Shaping a minibinder against nucleoside 2-deoxyribosyltransferase

A tryptophan, with its broad indole ring, was the most distinctive residue of a largely helical site on nucleoside 2-deoxyribosyltransferase from Burkholderiales. Every structure and outcome here was predicted, and none was measured.

Target: MTKPRVYLAGPDLFFEDRDARYARLRAACANAGLEAVAPTDGLEVHTERPLSVAEQIYQHNLRLLRDCDGVLVNLSPFRGVEPDSGTVFEAAFATAIGKPVAAWIGDHWNTQERSAVLRKVWRDADGRVRDSHDGGLVEDFGLPANLMLACSFSVSPAPWQAIERLLMALPVMEGV

Starting minibinder, 64 residues: MTDEDVERLTDAFEEYKKRNPYGTIFDFQVDVVLPEYPGLSTREGAELHPRLAPVVRKRERERQ

The binder faced this tryptophan, W160, with helices 2 and 3. Each step compared one replacement in the binder with the baseline, the best design so far.

Step 1. F to L at position 26 replaced a helix 2 ring that lay against target R24, L25, A28, P159 and W160. The variant ranked far worse, and no reliable complex was predicted. Leucine was probably too small to fill this largely nonpolar patch.

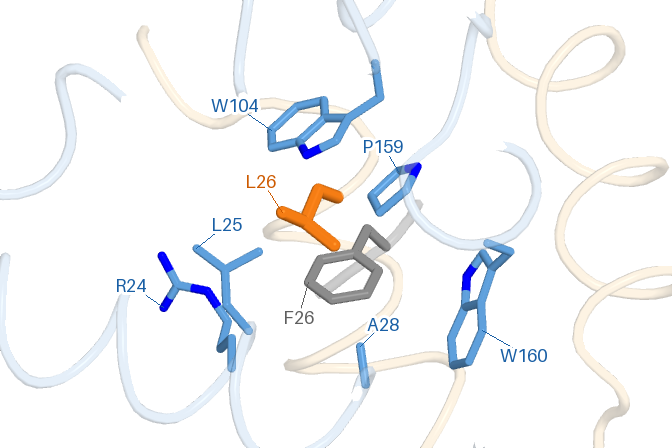
F to L at position 26, with the old side chain gray, the new one orange, and target residues including R24, L25, P159 and W160 blue. The close-ups each come from a single predicted structure, whose polar contacts are dashed; the discussion ignores those that don't recur across predictions.

Step 2. One turn along, V to F at position 30 enlarged a side chain that touched target R24. The result was far inferior by the score. Its placement on the target became uncertain, perhaps because the ring needed more room than valine.

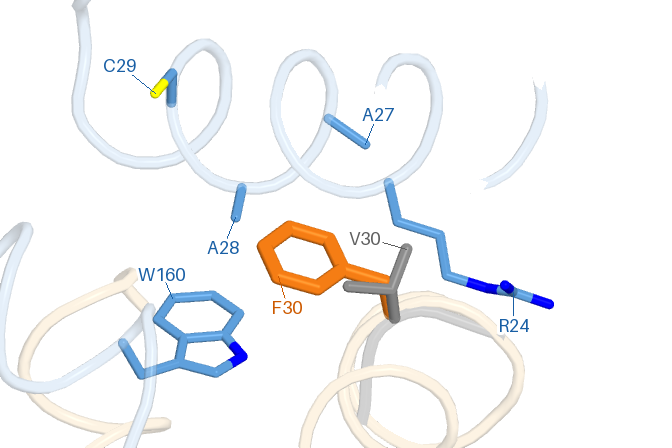
V to F at position 30, overlaid on the baseline pose beside target R24, A27, A28 and W160.

Step 3. In helix 3, G to L at position 45 added a side chain where glycine only grazed target W160. This design ranked far better and became the baseline. L45 rested against W160, probably covering exposed hydrophobic surface. Binder Q29, T42 and H49 gained hydrogen bonds to target W160, N31 and H108, respectively, although binder L40 and T42 lost some packing.

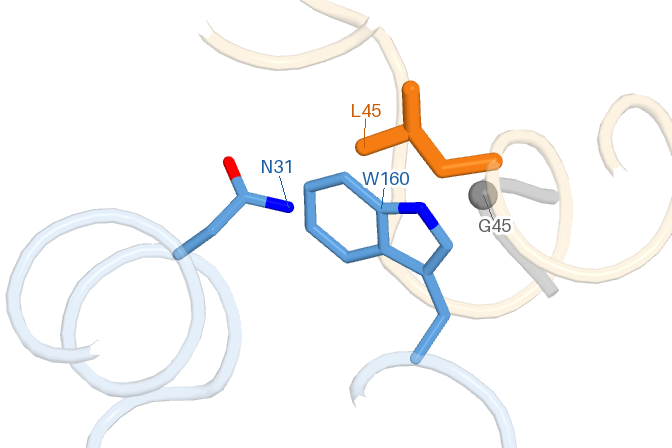
G to L at position 45, with target N31 and W160.

Step 4. T to S at position 2 trimmed a loop residue that had no lasting contact with the target. The ranking hardly moved. Serine also stayed clear of the interface, and the baseline was kept.

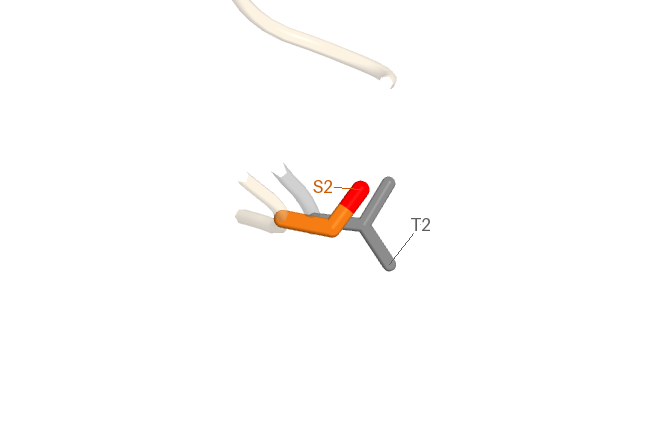
T to S at position 2, with no target residue nearby.

Step 5. A to S at position 46 altered a helix 3 residue that touched target W160 and Q161 and hydrogen-bonded to Q161 through its backbone. The designs were about level by the score, so alanine stayed. Serine preserved those contacts and added a hydrogen bond to target E164, which may only have repaid the cost of shedding water.

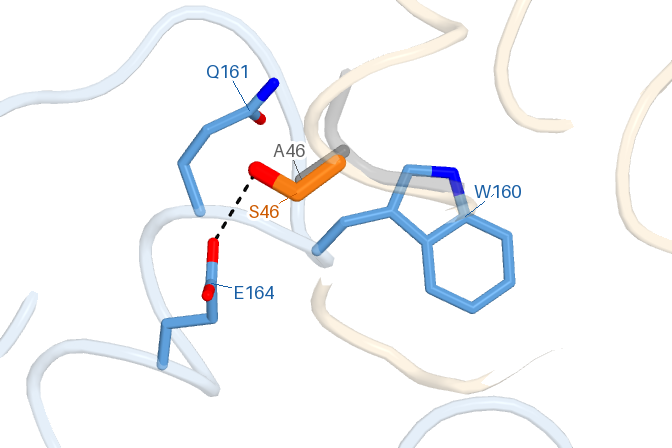
A to S at position 46, with target W160, Q161 and E164.

Step 6. P to E at position 50 removed a helix 3 proline that leaned on target H108. Superior by the score, the variant became the baseline. E50 hydrogen-bonded to target H108 and Q161, and binder D31 gained packing against target R24, while binder H49 and V56 lost contact with H108. The new polar contacts may have helped, as may the backbone NH that proline had lacked.

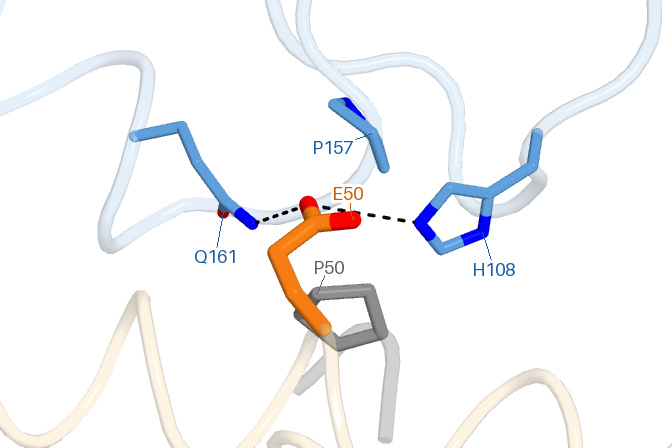
P to E at position 50, with target H108, P157 and Q161.

Step 7. S to Q at position 41 lengthened a loop residue that brushed target N31. It ranked about the same and was not retained. Despite its longer reach, glutamine also made only glancing contact.

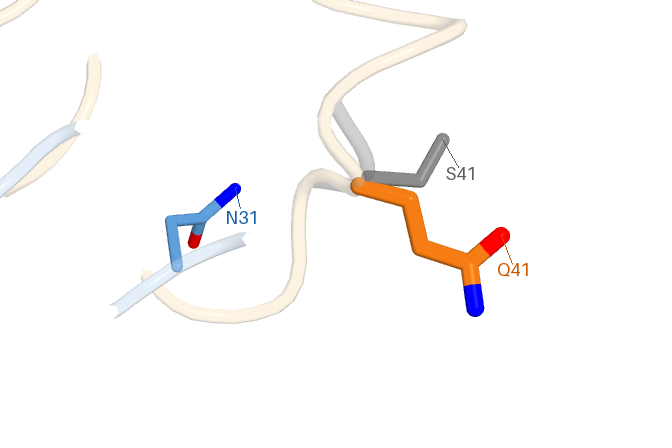
S to Q at position 41, with target N31.

Step 8. V to I at position 6 changed a helix 1 residue outside the interface. The score was essentially unchanged, and valine stayed. Isoleucine made no steady target contact either, and a new hydrogen bond from binder R57 to target H108 brought no evident benefit.

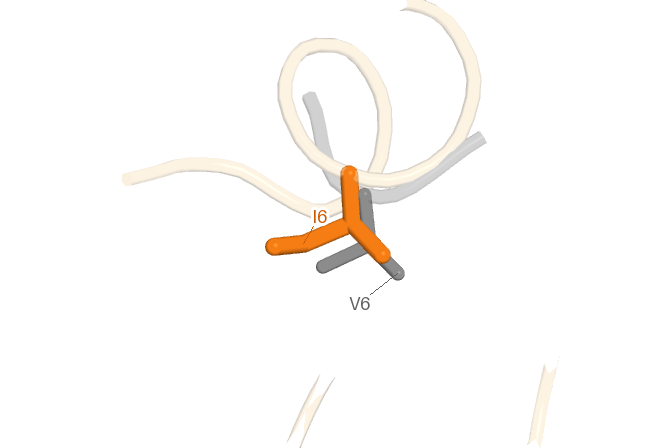
V to I at position 6, with no target residue nearby.

Step 9. L to F at position 45 put a ring where leucine lay against target W160. Neither design was clearly superior, so leucine remained. Phenylalanine also covered W160, suggesting that either hydrophobic group could serve. Binder T42 and E50 lost their hydrogen bonds to the target, while binder A46 regained its backbone bond to target Q161 and binder R57 touched target H108.

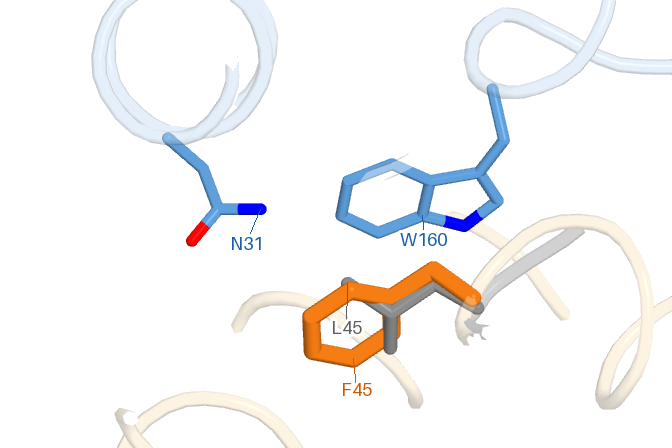
L to F at position 45, with target N31 and W160.

Step 10. Q to Y at position 29 replaced a helix 2 amide that both packed against and hydrogen-bonded to target W160. The design ranked far worse, with no dependable binding mode. The rigid, bulky tyrosine probably could not reproduce glutamine's fit beside the indole.

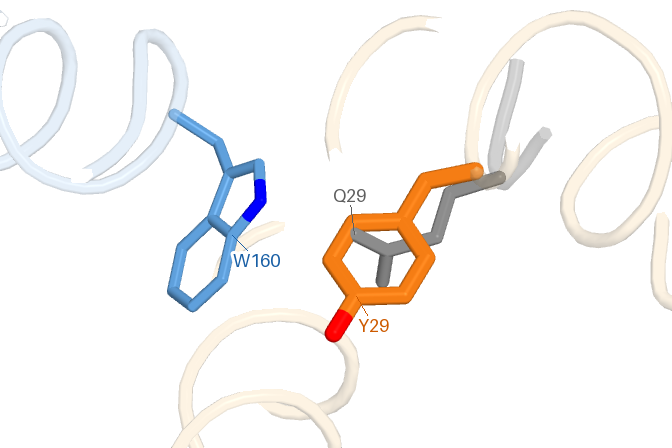
Q to Y at position 29, with target W160.

Step 11. H to F at position 49 exchanged rings where helix 3 met target A158. The outcome was a near tie, and histidine was kept. F49 touched target H108, P157, A158 and W160, and binder E50 and R57 added contacts with H108. Why this wider contact earned nothing was unclear.

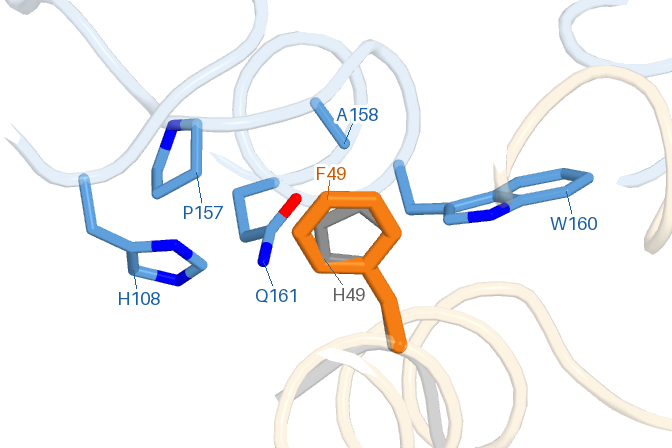
H to F at position 49, with target H108, P157, A158 and W160.

Step 12. L to R at position 40 introduced charge at a loop residue whose backbone hydrogen-bonded to target N31. The variant ranked alongside the baseline and was set aside. The bond survived, presumably because it did not depend on the side chain, and binder R57 again bonded to target H108.

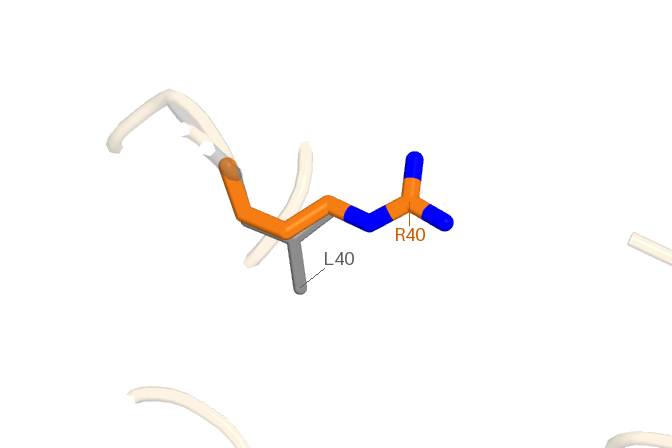
L to R at position 40, with no target residue close enough to draw.

Step 13. F to M at position 26 substituted a flexible chain for the ring lying among target R24, L25, A28, P159 and W160. This replacement was inferior by the score. Methionine lost A28 but reached the others. Together with step 1, this suggested that the patch suited a broad ring better than either nonaromatic chain.

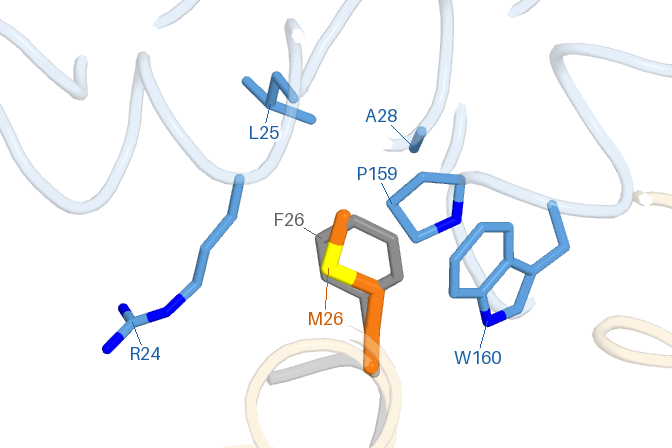
F to M at position 26, with target R24, L25, A28, P159 and W160.

Step 14. H to K at position 49 placed a long, positive side chain where histidine touched target A158. It ranked far worse, and the binder could not be positioned reliably. Since phenylalanine had been tolerated, the likely cause was the added charge or the missing ring.

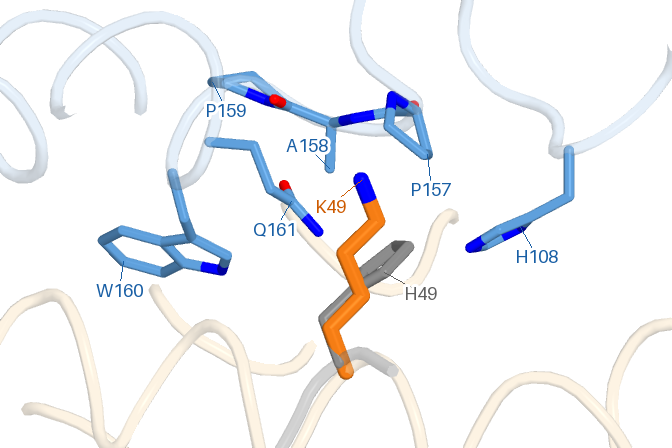
H to K at position 49, overlaid on the baseline pose beside target H108, P157, A158 and W160.

Step 15. V to Y at position 30 replaced a valine that now touched both R24 and W160 of the target. By the score, the variant was far inferior. Tyrosine met target R24 and A27 but not W160. Binder D31 lost its packing against R24, and binder L40 its backbone bond to target N31. As in step 2, a large ring probably crowded the interface.

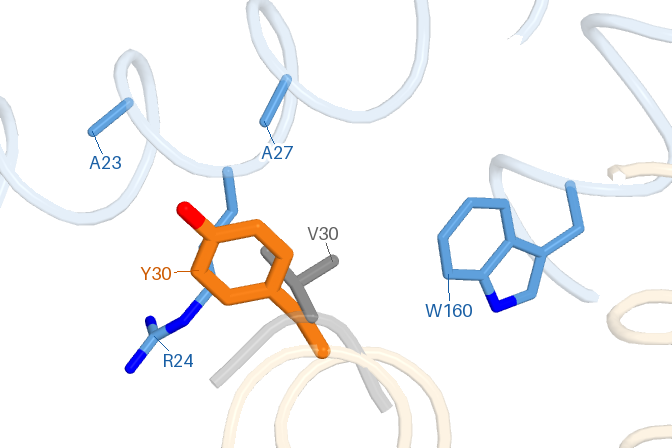
V to Y at position 30, with target A23, R24, A27 and W160.

Step 16. T to Q at position 42 extended a helix 3 residue that hydrogen-bonded to target N31 and rested on W160 and I163. The result ranked worse. Glutamine kept that packing and reached target A32, but bonded to the W160 backbone instead of N31. Step 9 had lost the N31 bond without penalty, so the longer chain's fit may also have mattered.

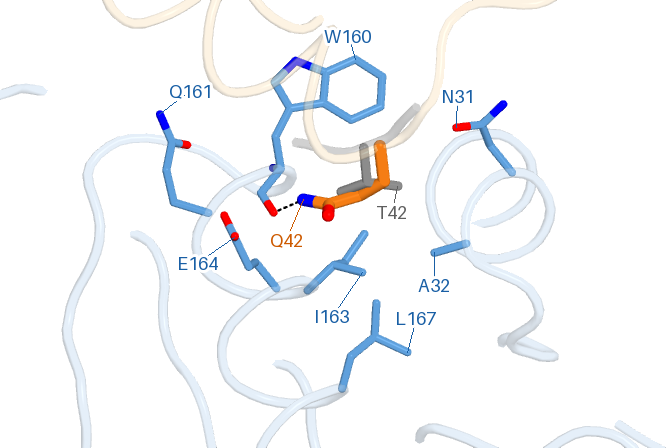
T to Q at position 42, with target N31, A32, W160 and I163.

Step 17. L to G at position 45 removed the side chain covering target W160, reversing step 3 with binder E50 now present. The reversal was inferior by the score. Glycine scarcely reached W160, binder V30 lost contact with it, and binder T42 and E50 lost their bonds to target N31 and H108, respectively. Bulk here seemed to help seat the binder against the indole.

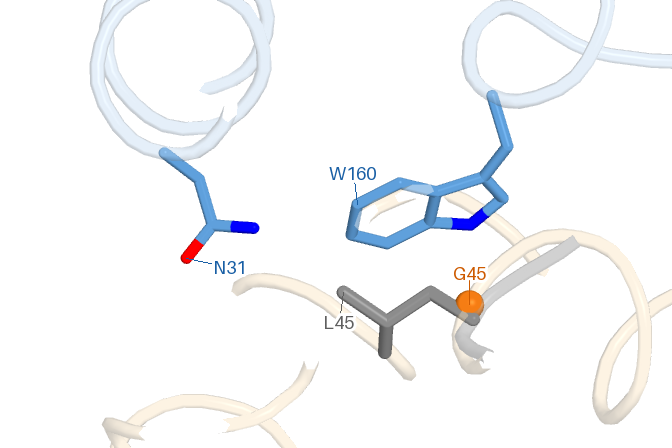
L to G at position 45, with target N31 and W160.

The best design came from step 6 and carried G to L at position 45 and P to E at position 50. It ranked far better than the start, and its interface was predicted with confidence.

Final design: MTDEDVERLTDAFEEYKKRNPYGTIFDFQVDVVLPEYPGLSTRELAELHERLAPVVRKRERERQ

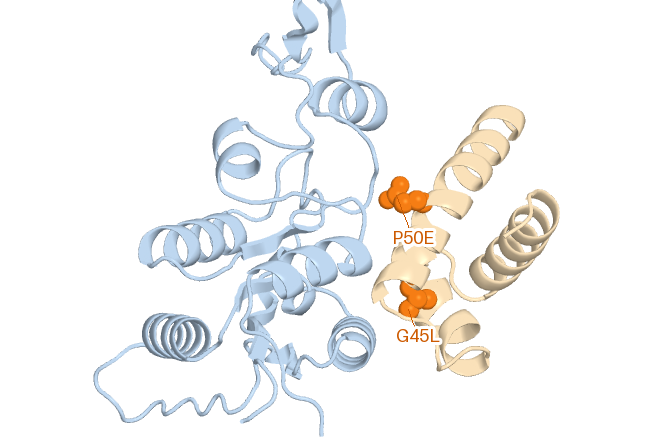
The final complex, with the target pale blue, the binder pale orange and the side chains that differ from the start as orange spheres.

The predictions favored a binder that surrounded target W160. On helix 2, that meant phenylalanine at position 26, a hydrogen-bonding glutamine at 29 and a compact valine at 30. Binder D27 and D31 formed salt bridges with target R24, though neither was varied. On helix 3, the preferred side chains were a short, polar threonine at 42, a hydrophobic leucine or phenylalanine at 45, a histidine or phenylalanine ring at 49, and glutamate over proline at 50. Alanine and serine served equally at 46, and positions 2, 6, 40 and 41 were indifferent to the replacements tried. The predictions argued against leucine or methionine at 26, tyrosine at 29, large rings at 30, glutamine at 42, glycine at 45 and lysine at 49.